Biochemist: The target is endolysin: MGNRAKLSAAMLALMAAGASAPTLMDQFLDEKEGNSLTAYRDGSQGIWTICRGATRIDGKPVTQGMKLTKAKCDQVNAIERDKALAWVDRNIHVPLTPPQKVGIASFCPYNIGPGKCFPSTFYQRINAGDRKGACEAIRWWIKDGGKDCRVRSNNCYGQVTRRDQESALTCWGIDQ

The starting nanobody, numbered sequentially along its chain, is: EVQLVESGGGLVQAGGSLRLSCVASGITISENIMAWYRQPPGNERDWVATIYEDVTVYADSVKGRFTVSRDNAKNTLYLQMNSLEPEDTATYYCWDFDNDIWGQGTLVTVSS

Structural biologist: All structures here are modelled, and the effects on binding are estimates that no experiment has tested.

Biochemist: What happens to predicted affinity when the binder takes T56I in CDR2 and F97Y in CDR3?

Structural biologist: The starting design has no reliable pose to show old contacts. Predicted affinity rises, and this becomes the reference, the design that further swaps build on. Binder Y97 rests against target A16, while I56 finds no consistent partner. That suggests the tyrosine helps, though the swaps aren't separated.

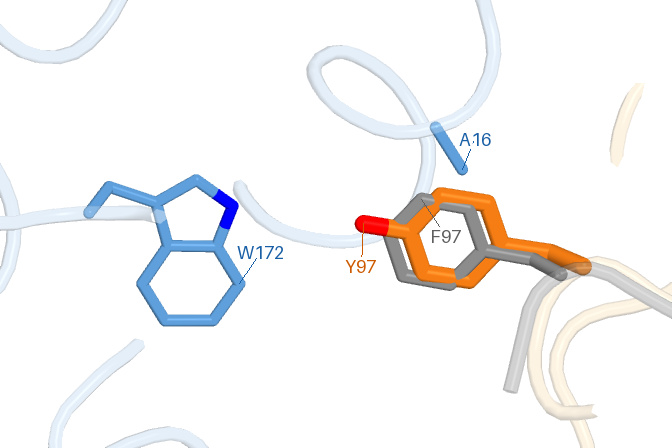
F97Y beside target A16 and W172, with the old side chain gray, the new one orange and target residues blue. The close-ups each come from a single predicted structure, whose polar contacts are dashed; some don't hold up in repeat predictions, and the text doesn't count them.

Biochemist: With V57F and Y97F, should we expect improvement?

Structural biologist: Binder V57 lies against target A13 and L14, and Y97 against target A16. No, expect a decline. The binder loses its defined pose, perhaps because phenylalanine crowds the helix at 57 or lacks a useful hydroxyl at 97.

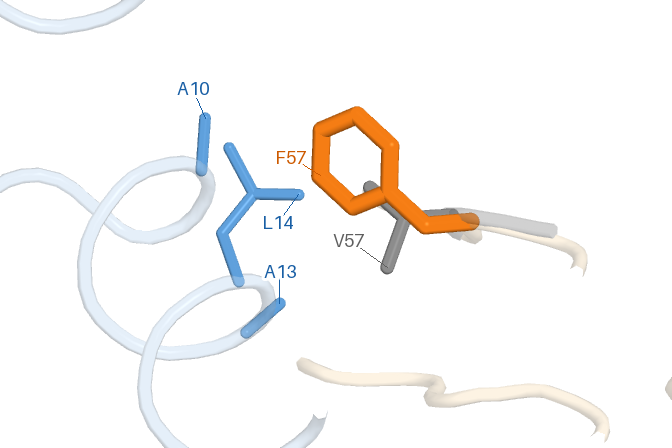
V57F beside target A10, A13 and L14.

Biochemist: What do T50I, W95H and D98L do to predicted affinity?

Structural biologist: Binder T50 meets target A13, W95 grazes target A16, and D98 forms a salt bridge with target R4. The swaps lower it sharply, leaving no trustworthy pose. Leucine cannot pair with arginine's charge, which is one plausible cause.

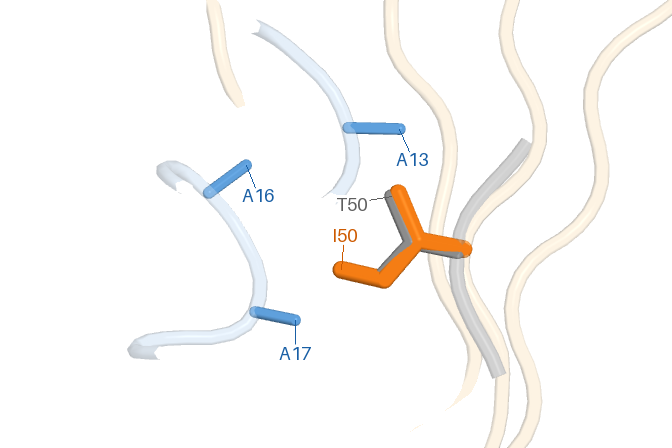
T50I beside target A13, A16 and A17.

Biochemist: Could E53D with Y97V boost binding?

Structural biologist: Binder E53 brushes target A9, and Y97 covers target A16. No, predicted binding is much weaker, with no settled placement. Valine may be too short to replace the aromatic ring, although the shortened acid could also matter.

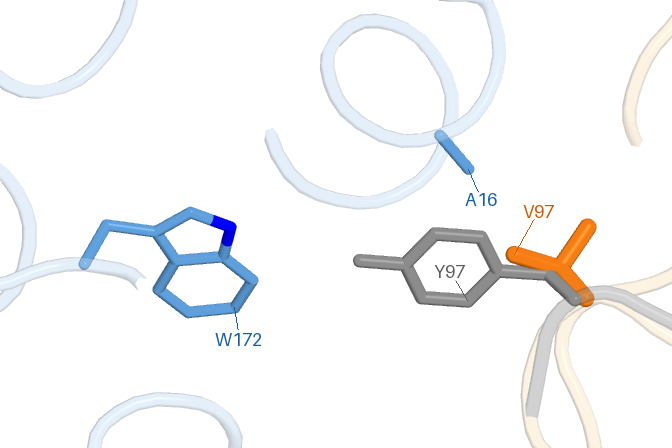
Y97V beside target A16 and W172.

Biochemist: What happens when the next step introduces N32S and D98Q?

Structural biologist: Both old residues meet target R4, N32 lightly and D98 through the salt bridge. Computed affinity falls steeply, and the pose becomes uncertain. Glutamine can hydrogen bond but is neutral, so polarity alone may not be enough at 98.

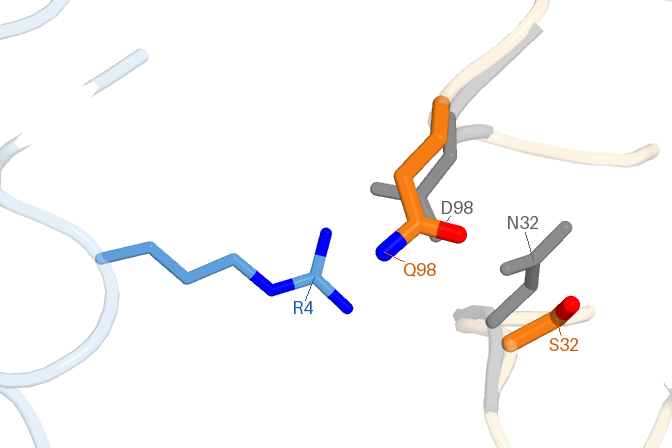
D98Q and N32S near target R4, overlaid on the reference pose.

Biochemist: Should we expect a better binder from Y52K and E53M?

Structural biologist: Binder Y52 hydrogen bonds to target R4 and presses against target R4, A9 and L12, while E53 skims target A9. No, expect a large decline. No clear pose emerges. Adding lysine and removing an acid near the target's arginine probably makes the electrostatics less favorable.

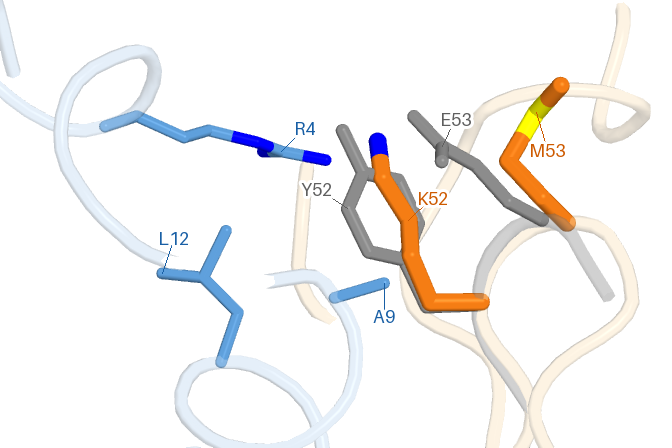
Y52K and E53M near target R4, A9 and L12, overlaid on the reference pose.

Biochemist: What do I33D, V57L and D98E do?

Structural biologist: Binder I33, in CDR1, contacts target R4, L12 and A16. V57 meets target A13 and L14, and D98 pairs with target R4. The swaps greatly lower modelled affinity and leave the placement unresolved. Aspartate against a nonpolar patch is likely costly, and the two longer side chains may fit poorly.

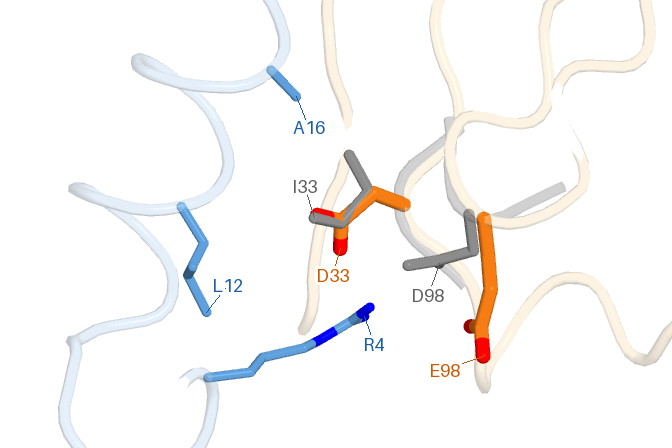
I33D and D98E near target R4, L12 and A16, overlaid on the reference pose.

Biochemist: Could Y52E and V55W strengthen binding?

Structural biologist: Binder Y52 spans target R4, A9 and L12, and V55 sits on target A9 and A10. No, predicted binding drops heavily, without a credible pose. Glutamate may bring charge too near nonpolar residues, and tryptophan may need more room than the helix leaves.

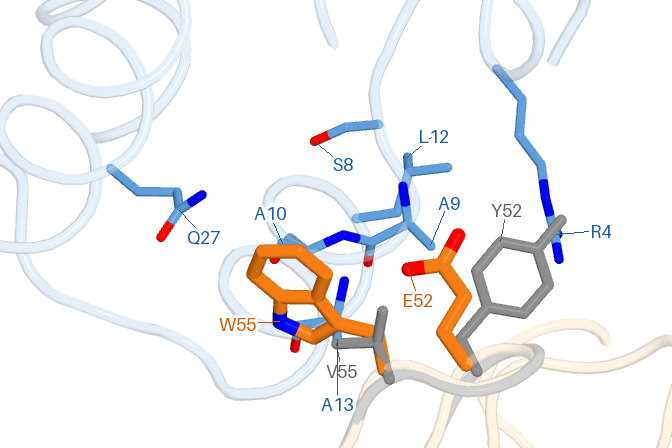
Y52E and V55W near target R4, A9, A10, L12 and A13, overlaid on the reference pose.

Biochemist: What happens with N32H and Y52V?

Structural biologist: Binder N32 just reaches target R4, which Y52 holds by a hydrogen bond and packing. Predicted affinity rises, and both swaps enter the reference. H32 still only grazes that arginine. V52 gives it up and nestles against target A9, L12 and A13, while binder I33 loses target L12 and A16. A compact hydrophobe may suit this helix face, but the contacts alone don't explain the gain.

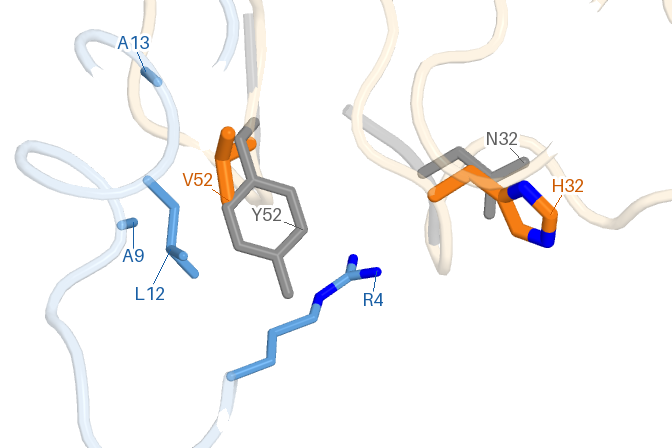
Y52V and N32H beside target R4, A9, L12 and A13.

Biochemist: If we introduce E31K and I33V, should the binder improve?

Structural biologist: Binder E31 makes a backbone hydrogen bond with target R4, and I33 leans on the same residue. No, expect a steep decline, with no dependable pose. Lysine could keep a backbone bond, so charge repulsion or valine's shorter reach seems the likelier problem.

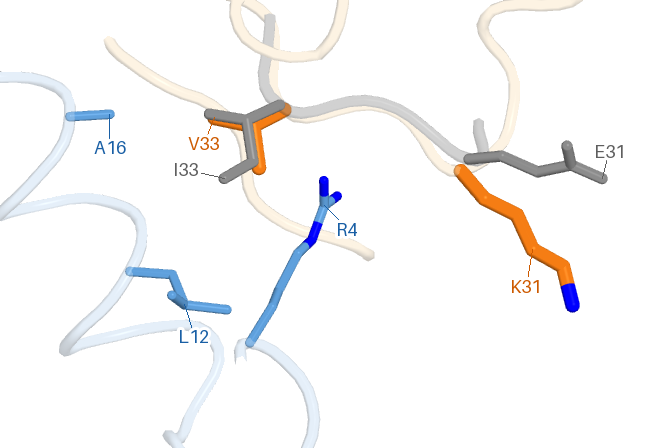
I33V and E31K near target R4, L12 and A16, overlaid on the reference pose.

Biochemist: What do I33L, V57M and D98E do to computed affinity?

Structural biologist: Binder I33 and D98 engage target R4, and V57 touches target A13 and L14. The swaps lower it substantially, and the binder cannot be placed reliably. Charge and hydrophobic character are preserved, which suggests that length and branching matter somewhere among these positions.

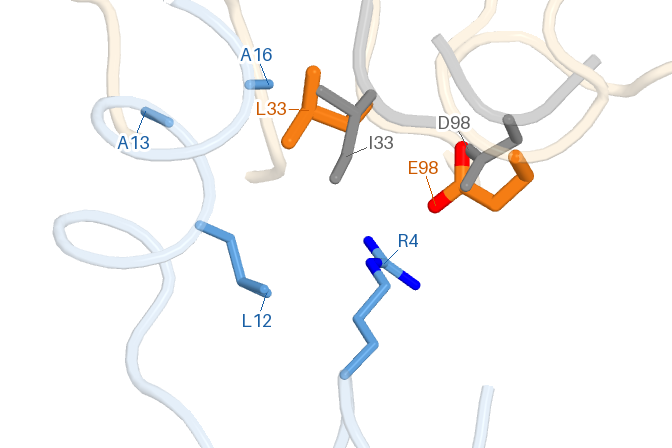
I33L and D98E beside target R4, L12, A13 and A16.

Biochemist: Could H32D and T50M tighten binding?

Structural biologist: Binder H32 brushes target R4, and T50 faces target A13. No, binding is predicted to weaken greatly, and the pose is unclear. An acid near arginine looks reasonable, so methionine's length in a close fit is my suspect, though this step doesn't isolate it.

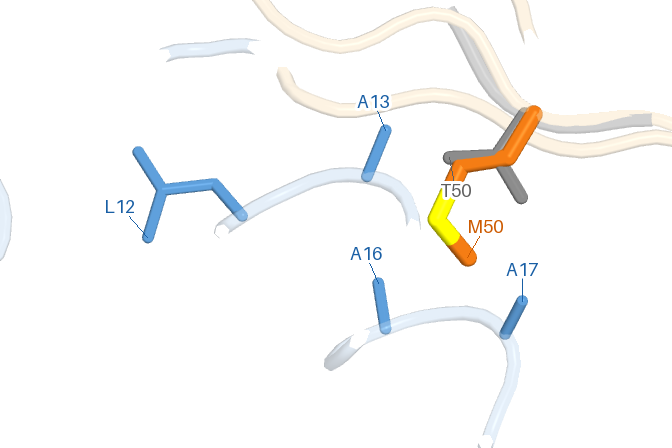
T50M near target L12, A13, A16 and A17, overlaid on the reference pose.

Biochemist: What happens with I33V, V52Y and Y97F?

Structural biologist: Binder I33 touches target R4, V52 covers target A9, L12 and A13, and Y97 meets target A16. Predicted affinity falls, though a defined pose remains. V33 shifts to target L12, Y52 regains its hydrogen bond to target R4, and F97 contacts target M15, A16 and W172.

Elsewhere, binder Y37 gains a hydrogen bond to the backbone of target A16, and binder W95 and D98 pack against target A16 and R4 respectively. Binder V57 loses target L14. These contacts don't readily explain the decline, and the reference stays.

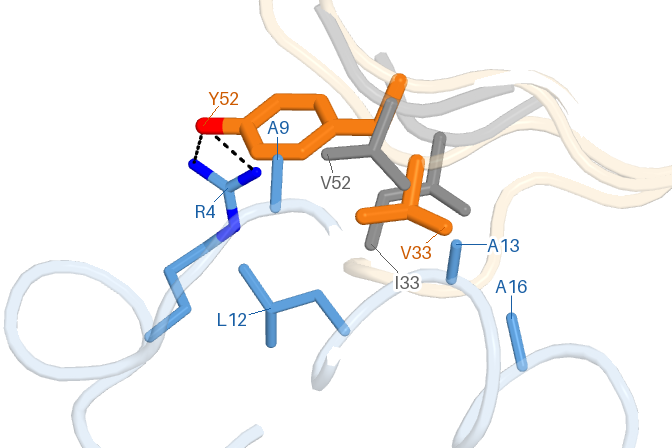
V52Y and I33V beside target R4, A9, L12, A13 and A16.

Biochemist: Should we expect improvement from I33V, T50V and Y97R?

Structural biologist: The old residues contact target R4, A13 and A16, respectively. No, expect a major decline, with no convincing pose. Arginine at 97 trades a ring for a charge beside nonpolar surface, a plausible penalty, though either valine may contribute.

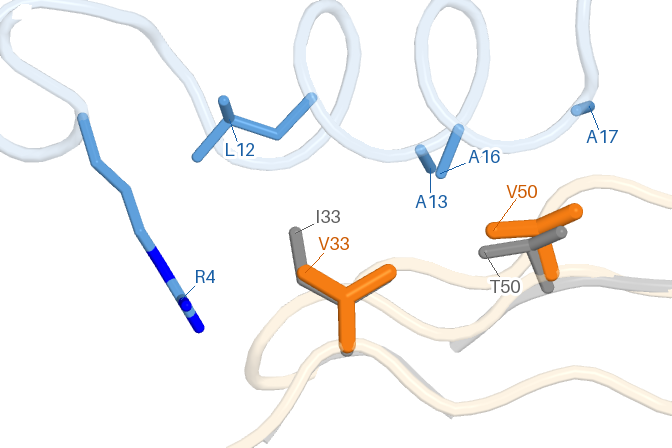
T50V and I33V near target R4, L12, A13, A16 and A17, overlaid on the reference pose.

Biochemist: What do T50A, V57I and D100N do to predicted affinity?

Structural biologist: Binder T50 sits against target A13, V57 against target A13 and L14, and D100 has no lasting contact. The swaps raise it greatly, and all are kept. A50 and I57 retain those partners, and N100 still has none. Binder I33 regains target L12, Y97 adds target M15, and Y37 hydrogen bonds to the backbone of target A16, while V55 loses target A10.

Alanine may let the helix settle closer, consistent with the poor predictions for variants carrying isoleucine, methionine or valine at 50. Fuller packing at 57 or the removal of charge at 100 could also contribute.

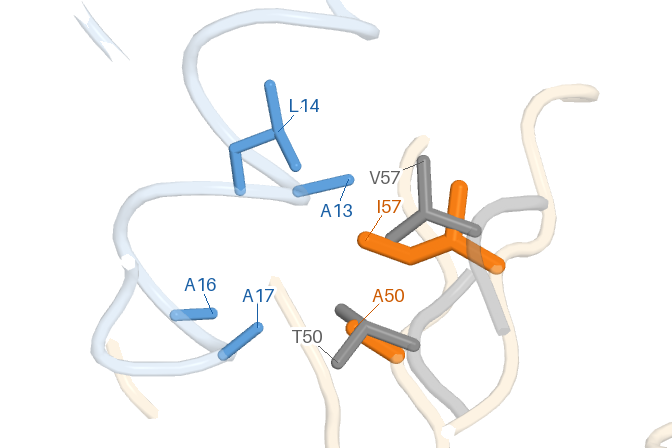
V57I and T50A beside target A13, L14, A16 and A17.

Biochemist: Which design is best overall?

Structural biologist: This one, with a confidently modelled interface and far better predicted binding than the start. It carries N32H, T50A, Y52V, T56I, V57I, F97Y and D100N: EVQLVESGGGLVQAGGSLRLSCVASGITISEHIMAWYRQPPGNERDWVAAIVEDVIIYADSVKGRFTVSRDNAKNTLYLQMNSLEPEDTATYYCWDYDNNIWGQGTLVTVSS

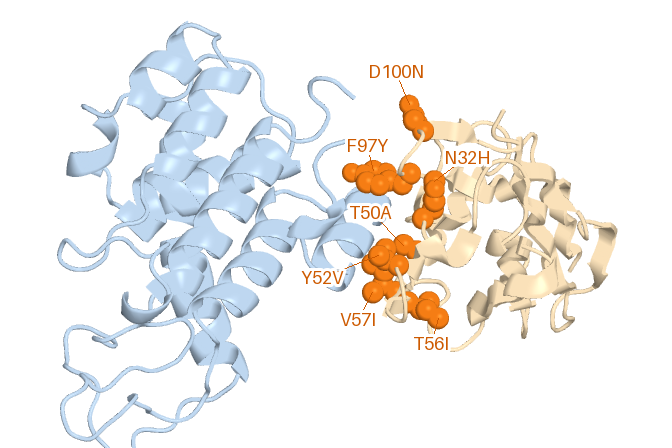
The final complex, with the target pale blue, the binder pale orange and side chains that differ from the start as orange spheres.

Biochemist: So what does this target want from a binder?

Structural biologist: The predictions favor compact nonpolar side chains against its alanine-rich helix. Binder A50, V52, V55 and I57 together cover target A9, L12, A13 and L14, and binder I33 spans target R4 and L12.

Aromatics hold the helix's end. In the binder's framework, W47 rests on target A17, and Y37 hydrogen bonds to the backbone of target A16 and A17. Binder Y97 packs against target M15, A16 and W172, and hydrogen bonds to that tryptophan. Target R4 takes a salt bridge from binder D98 and a backbone hydrogen bond from binder E31.

Because swaps come in groups, individual preferences remain inferences. Still, the predictions favor keeping binder I33, Y97 and D98, and avoiding bulk at 50, large rings at 55 and 57, charge at 33, 52 and 97, and positive side chains near target R4.